# Editing a minibinder against very short patch repair endonuclease

The target was bacterial very short patch repair endonuclease: MDTVDKQTRSNIMSSVGQKDTGPEKILRSALHRHGLRYRLHDRTLPGSPDLIFPRYKTAVFVHGCYWHSHGCYRSTVPKTRLEFWTDKFKANKVRDQRKNDLLLDAGWRVLVVWECALVGKSSFPFDKIASKVVGWLNGNDNFGAIPC

The starting minibinder was: MTEEEKRERINEMFRLLASLHPALMRAAGDRSLFDFVRRRYGGDPERASDFLHRLGMIIEFIFDFKEEGASEADIDELERKLRSFERAVRRLLR

Modelled complex:
């Protein structure tokens, strides 16, 4: 496999998974309107969480449903080359779990906010997004997801 | 179709996608690709997500085919997906 070809693939996939996406912006807007204080893009933590709530010692990941294999209507598996895609999504899940475990072992709580909670036909109303997050933050769970 | 002919078709698909992506990134400028595409789709984040989704799938299929080989039927199908995607790219860049 050509090194130049691998770099091209990496550049394309980086652009597909760039931070500060539309769903992330929707979440941040809802949190800001609610007055909930957070910090962005802490690269010093495992997995580089999209945002953190220092007061709650919580790291938040905004996951695309397709590439992170949520299992919802946005998380389809291509029928062509099923074994290839199954292996790729399995590897993604293992990597996601490893990042979560490192954070949990370091005493951080972890919250996943799925893309489908923020955009599309099953998304929460905008004025409900922050209350869902606050509800989770005020609970006692160390790991969770929205929607659950 | 010979194995050499299959490899050349896969390489042609790769070269096409490799030419489209820098054009998209140039058009996006300082914005993320997601934001650029979203704006071109009237602010629709779901359509932008689906566009990026297609881009990622096509490059991953190309690399799978380059590494593991592919049937002629698989190549035909991916080429149809790539040409459809190319048209979507060109509409966004108009």
């Amino acid at each position: 496999m050509d090194t130049v070809d691998k770099q091209t693939r990496s550049n394309i996939m980086s652009s597909v998974g760039q931070k500060d996406t539309g769903p992330e912006k929707i979440l941040r807007s809802a949190l800001h309107r609610h007055g909930l204080r957070y910090r962005l893009h802490d690269r010093t933590l495992p997995g580089s969480p999209d945002l953190i709530f220092p007061r709650y010692k919580t790291a938040v990941f905004v996951h695309g449903c397709y590439w992170h294999s949520h299992g919802c209507y946005r998380s389809t598996v291509p029928k062509t080359r099923l074994e290839f895609w199954t292996d790729k999504f399995k590897a993604n899940k293992v990597r996601d779990q490893r990042k979560n475990d490192l954070l949990l072992d370091a005493g951080w709580r972890v919250l996943v906010v799925w893309e489908c909670a923020l955009v599309g036909k099953s998304s929460f109303p905008f004025d409900k997004i922050a209350s869902k997050v606050v509800g989770w933050l005020n609970g006692n769970d160390n790991f969770g997801a929205i929607p659950c | 179709m010979t194995e050499e002919e299959k490899r050349e078709r896969i390489n042609e698909m790769f070269r096409l996608l490799a030419s489209l992506h820098p054009a998209l990134m140039r058009a996006a400028g300082d914005r993320s690709l997601f934001d650029f595409v979203r704006r071109r789709y009237g602010g629709d984040p779901e359509r932008a997500s689906d566009f990026l989704h297609r881009l990622g799938m096509i490059i991953e299929f190309i690399f799978d085919f380059k590494e593991e080989g592919a049937s002629e039927a698989d190549i035909d199908e991916l080429e149809r997906k790539l040409r459809s995607f190319e048209r979507a790219v060109r509409r966004l860049l108009r």

All structures and binding outcomes described here were computed predictions, and none was measured.

## Helix 3 and the target's W85 patch

Round 1 made the edit F61M in the binder's helix 3 and underperformed the starting design by a wide margin in silico. Phenylalanine had rested against the target's T80, R81 and W85; methionine kept these and added F84. Elsewhere, some contacts formed, while binder L33 lost its backbone hydrogen bond to target Q18 and binder M57 left target Y66. The local contacts did not explain so large a drop, and the edit was discarded.

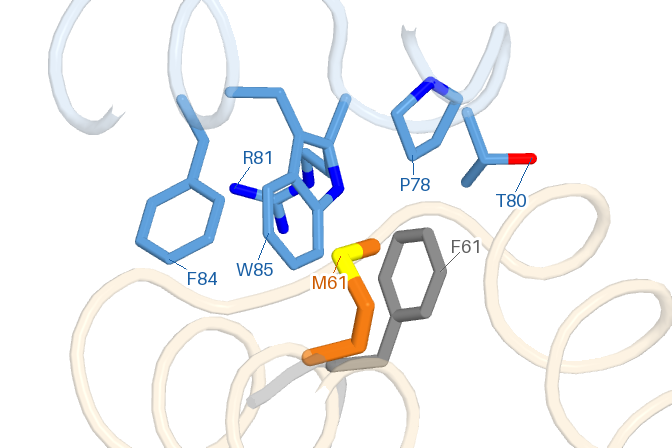
F61M near target T80, R81, F84 and W85, with the old side chain in gray, the new one in orange and target residues in blue. These views use one predicted model apiece and draw its polar contacts as dashes; only those that persist from model to model count as bonds in the text.

Round 2 combined F34W, F63M and E68N, and the result outperformed the starting design in silico. In helix 2, the larger tryptophan kept the target's G22 but exchanged T21 and P23 for I26, a plausible partner for a nonpolar ring. In helix 3, M63 retained target M1, D5 and R9 while giving up K6, and position 68 only grazed target R81 with either side chain. No edit could be credited alone, and all three passed into the current lead.

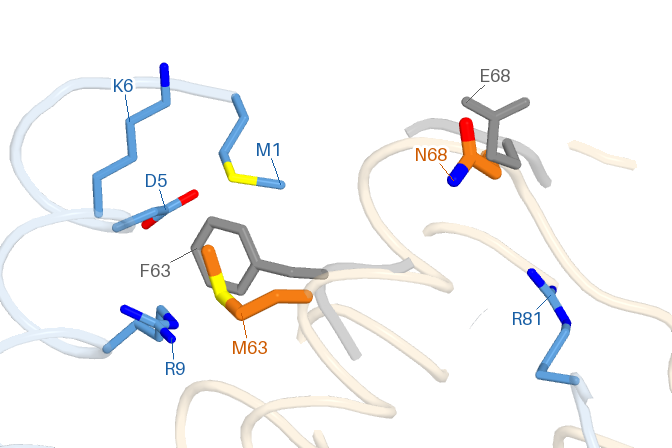
F63M and E68N with target M1, D5, K6, R9 and R81.

In round 3, L55Y and E60W together underperformed the current lead in silico. Tyrosine met the same target residues as leucine, I12 and V16. Binder E60 had formed salt bridges with target R9 and K88 while lying against M13, W67, F84 and W85, whereas tryptophan reached only F84 and W85. The binder also lost its hold on target S15. The missing charge pairs were a likely cost, and neither edit was kept.

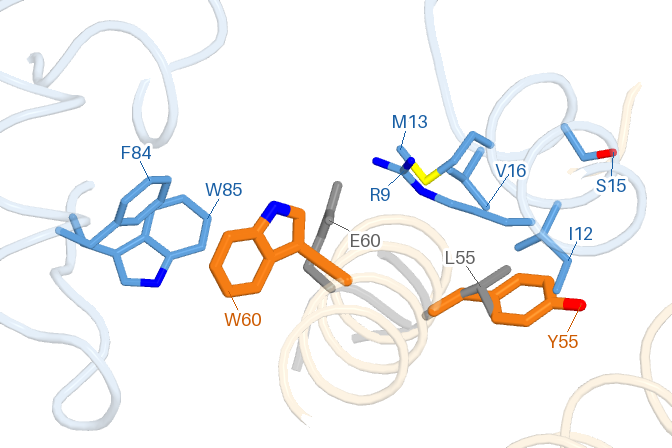
E60W and L55Y among target R9, I12, M13, V16, F84 and W85.

## Helix 2 and the surface around the target's P23

Round 4 introduced L33S, W34S and K66E, which underperformed heavily in silico. The model could not place this variant reliably, so only the old contacts could be read. Binder L33 had touched target S15, W34 had covered target G22 and I26, and K66 had paired with target D5. Two serines probably removed useful nonpolar surface, while glutamate would have set acid against acid. The current lead stood.

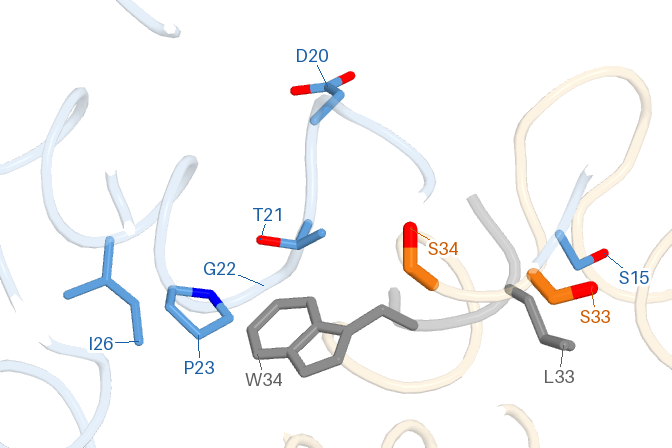
W34S and L33S with target S15, G22, P23 and I26.

S49V and F61M, paired in round 5, outperformed the current lead in silico. Serine at this helix 3 position had only brushed the target, while valine settled against the target's P23, a natural match for a small hydrophobic side chain. M61 kept target T80 and W85 but dropped P78 and R81, and binder W34 gained target K25. F61M alone had fared badly in round 1, which pointed toward valine as the helpful edit, although the background had changed too. Both edits were carried forward.

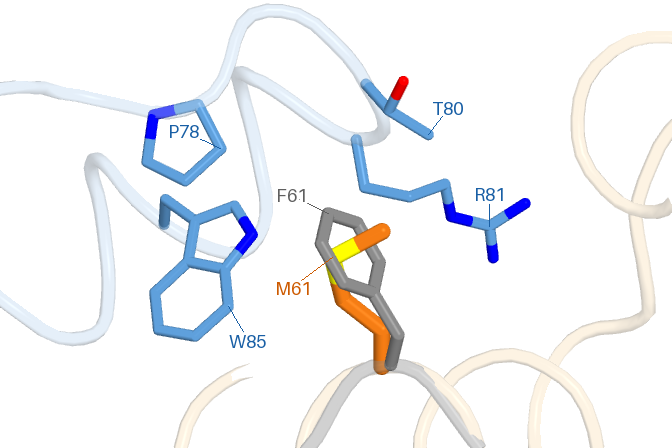
F61M beside target P78, T80, R81 and W85.

Round 6 tested L33N in helix 2, and it underperformed in silico. Asparagine made a hydrogen bond to the target's S15, which leucine had only skimmed. Despite gains at target R74 and W67, binder M25, P45 and L52 lost their respective contacts with target S15, V119 and V16. A new hydrogen bond must repay the cost of shedding water, and this one apparently did not offset the lost packing. Leucine stayed.

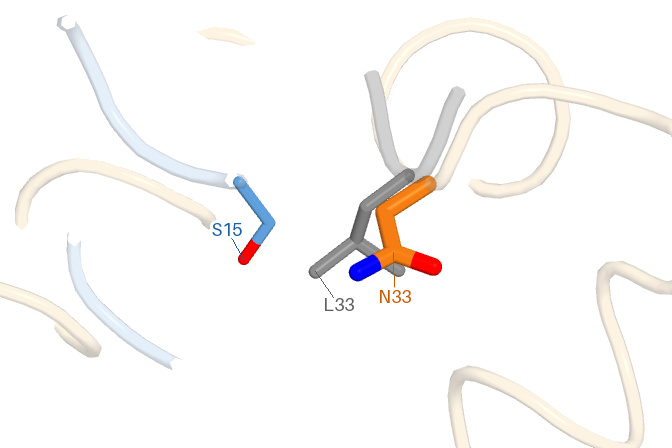
L33N next to target S15.

## The core of helix 3 and the target's aromatic residues

With H53W, M57Y and E60I, round 7 underperformed the current lead in silico. The new aromatics reached further: W53 added target W67 to Y66, and Y57 added target P78 to W85. Isoleucine preserved the nonpolar contacts of binder E60 but could not form its salt bridges to target R9 and K88. As in round 3, extra bulk seemed a poor trade for that charge, though the edits were not separated. All three were dropped.

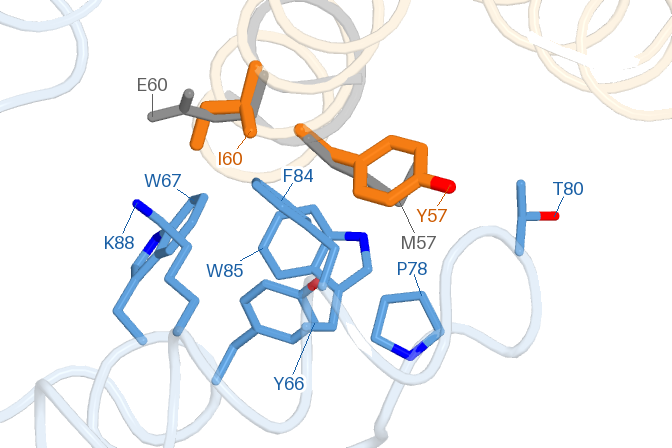
E60I and M57Y with target Y66, W67, P78, F84, W85 and K88.

The round 8 edits, V49F and G56N, underperformed sharply in silico and left no trustworthy model of the complex. Binder V49 had fitted against target P23, and G56 had lain just within reach of target M13, V16 and W67. Both edits added volume where the chains came close, so crowding at either site was a reasonable guess. Neither was retained.

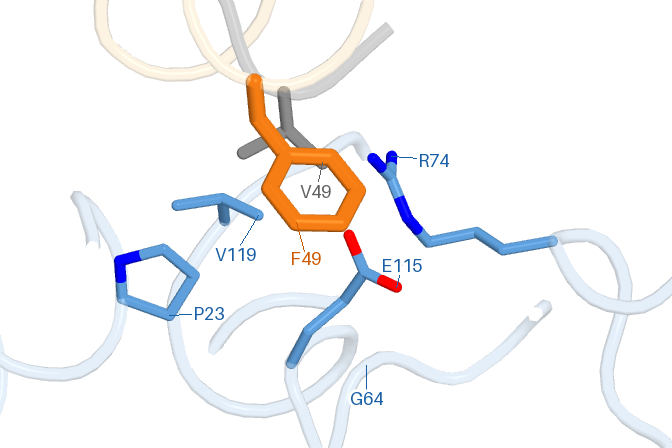
V49F with target P23, R74, E115 and V119.

Round 9 brought D35E and M61A, a pair that greatly underperformed in silico. Position 35 in helix 2 made only slight contact with the target's K25 before and after. Binder M61 had lain against target T80 and W85, but alanine scarcely reached W85. The space left by the short side chain was the likelier cause, and the current lead was unchanged.

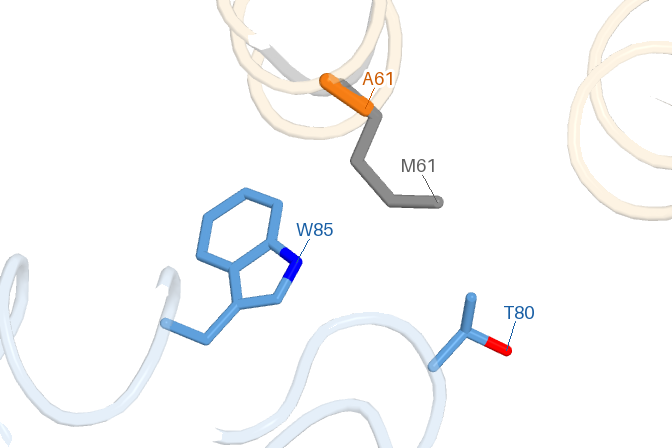
M61A facing target T80 and W85.

H53R, the sole edit of round 10, outperformed the current lead in silico. Arginine lay against the target's Y66, as histidine had, while binder M57 gained contact with Y66 and binder V49 with target V119. Arginine's long chain and flat, charged tip often suit an aromatic face, and may have helped the helix seat more closely. This variant became the current lead.

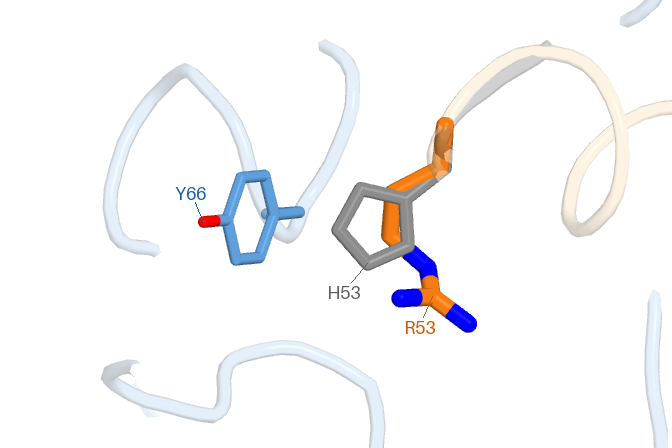
H53R against target Y66.

## The target's N-terminal helix and the interface rim

Round 11 joined L52K to I59L in helix 3 and underperformed by a large margin in silico. Lysine kept leucine's contact with target V16 and added a hydrogen bond to the backbone of S15. L59 touched target R9, I12 and M13, just as isoleucine had. Binder H21, S32 and V49 lost contacts with target N11, K25 and V119, respectively. A charge beside a nonpolar patch or the altered branching at 59 could have been responsible, and both edits were set aside.

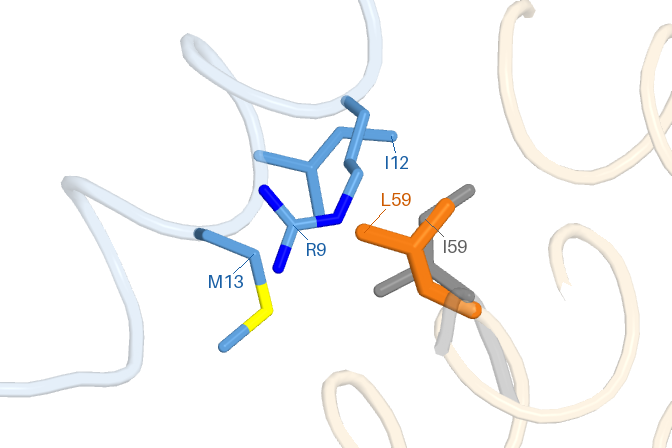
I59L with target R9, I12 and M13.

In round 12, E77A in helix 4 performed about the same as the current lead in silico. Glutamate had hydrogen-bonded to the target's T80, which alanine hardly reached. That bond therefore seemed to contribute little, as is common where water can substitute. The edit was not adopted.

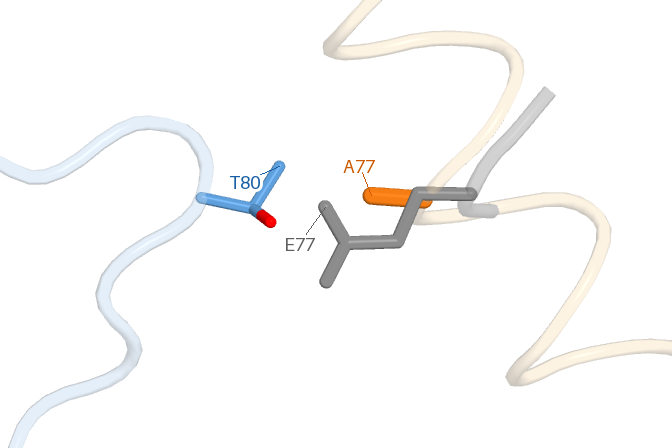
E77A near target T80.

Round 13 made the edit H21L in helix 1, which underperformed severely in silico. Histidine had touched the target's N11, I12 and S15 and hydrogen-bonded to S15; leucine kept only I12. Binder M25, P45 and L52 also lost contacts. The polar ring appeared to position the binder in a way that a purely hydrophobic side chain could not, so histidine remained.

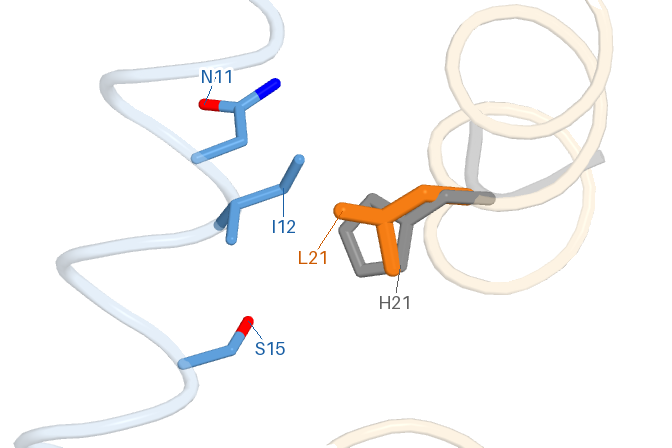
H21L with target N11, I12 and S15.

## The binder's acidic side chains and their neighbors

E46W, L52F and E60K made up round 14 and underperformed far below the current lead in silico. W46 still touched target R74 and G120 but lost the salt bridge to R74, and F52 only grazed target V16, where leucine had sat snugly. K60 forfeited the bridges to target R9 and K88 and brought a like charge close to K88. Binder W34 gained contacts, but the poorer charge match probably outweighed them. None of the edits survived.

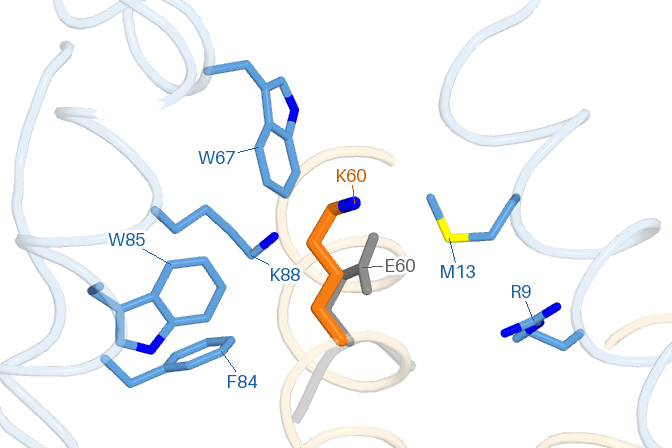
E60K among target R9, M13, W67, F84, W85 and K88.

Round 15 reversed a charge in helix 3 with D64K, and the design underperformed strongly in silico. Aspartate had formed a salt bridge with the target's R81 and touched F84; lysine kept only F84. Binder W34 and V49 also slipped from target I26 and V119. Because this edit came alone, it gave direct support for an acid facing R81, and D64 was retained.

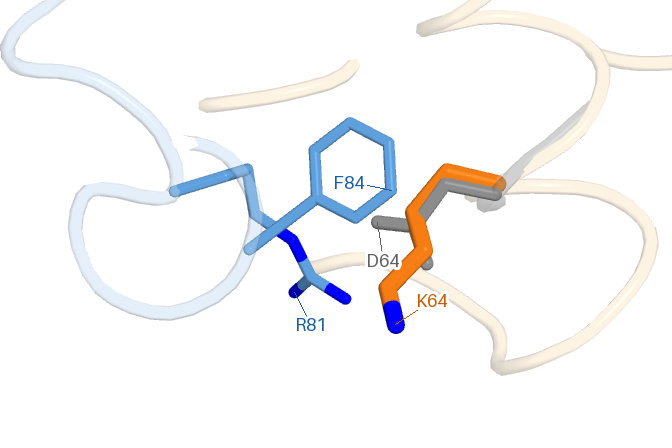
D64K beside target R81 and F84.

For round 16, the edits were D50E, M57T and E60Q, and the variant underperformed by a wide gap in silico. Binder D50 had paired with target R74, but the longer glutamate found no stable partner. T57 kept target W85 and traded packing against Y66 for a hydrogen bond. Q60 preserved the glutamate's packing but replaced its salt bridges with a hydrogen bond to target R9. The loss of charge pairing offered a plausible explanation, and the current lead held.

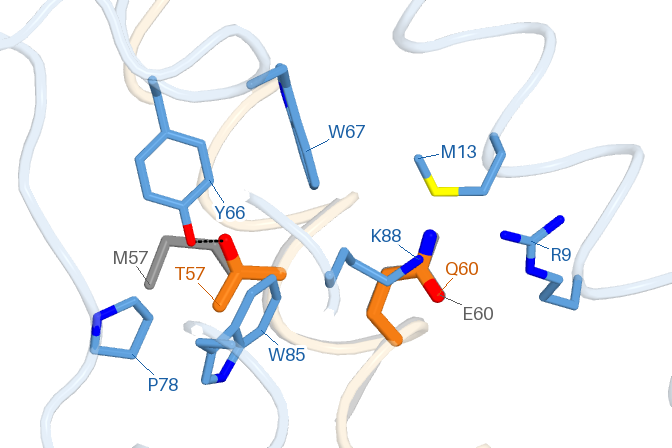
E60Q and M57T with target R9, Y66, W67, W85 and K88.

Round 17 applied D35S and F65K, which underperformed drastically in silico and yielded no dependable binding arrangement. In the current lead, binder D35 formed a salt bridge with target K25, and binder F65 lay against target R81. Serine removed the acid, and lysine would have placed a positive charge beside arginine. Either might have unsettled the complex, and both were rejected.

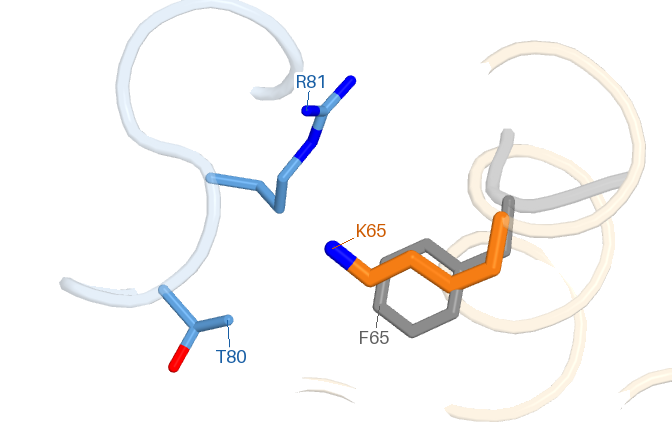
F65K near target T80 and R81.

## The complete interface

The best design was the one from round 10, carrying F34W, S49V, H53R, F61M, F63M and E68N. It far outperformed the starting design in silico, and its interface was predicted with confidence.

Its sequence was: MTEEEKRERINEMFRLLASLHPALMRAAGDRSLWDFVRRRYGGDPERAVDFLRRLGMIIEMIMDFKENGASEADIDELERKLRSFERAVRRLLR

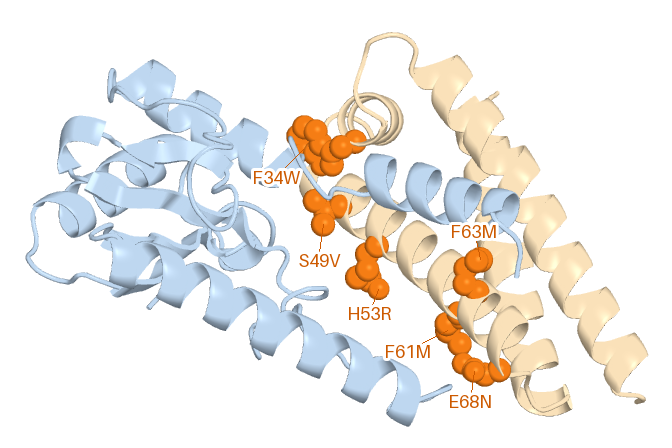
The whole final complex, with the target in pale blue, the binder in pale orange and the side chains that differ from the start as orange spheres.

The predictions favored a binder whose helix 3 presented acids to the target's basic residues: E60 to R9 and K88, D64 to R81, and E46 and D50 to R74. Binder D35 and K66 added pairs with target K25 and D5. D64 had the clearest support, while every replacement of E60 underperformed, though always alongside other edits.

Between these charges, the models favored closely fitted nonpolar side chains. Binder L52, L55 and I59 covered the target's I12, M13 and V16, binder M57 and M61 met target W85, binder V49 sat on target P23, and binder W34 reached target I26. Single edits supported histidine at binder position 21 and leucine at 33, both by target S15, and arginine at 53 against target Y66. The hydrogen bond from binder E77 appeared dispensable.

The predictions argued against positive charges near the target's R81 or K88, against neutralizing binder position 60, and against gaining a hydrogen bond at the expense of packing. More tentatively, since these edits came in groups, they disfavored added bulk at binder positions 49 and 56 and very small side chains at 34 and 61.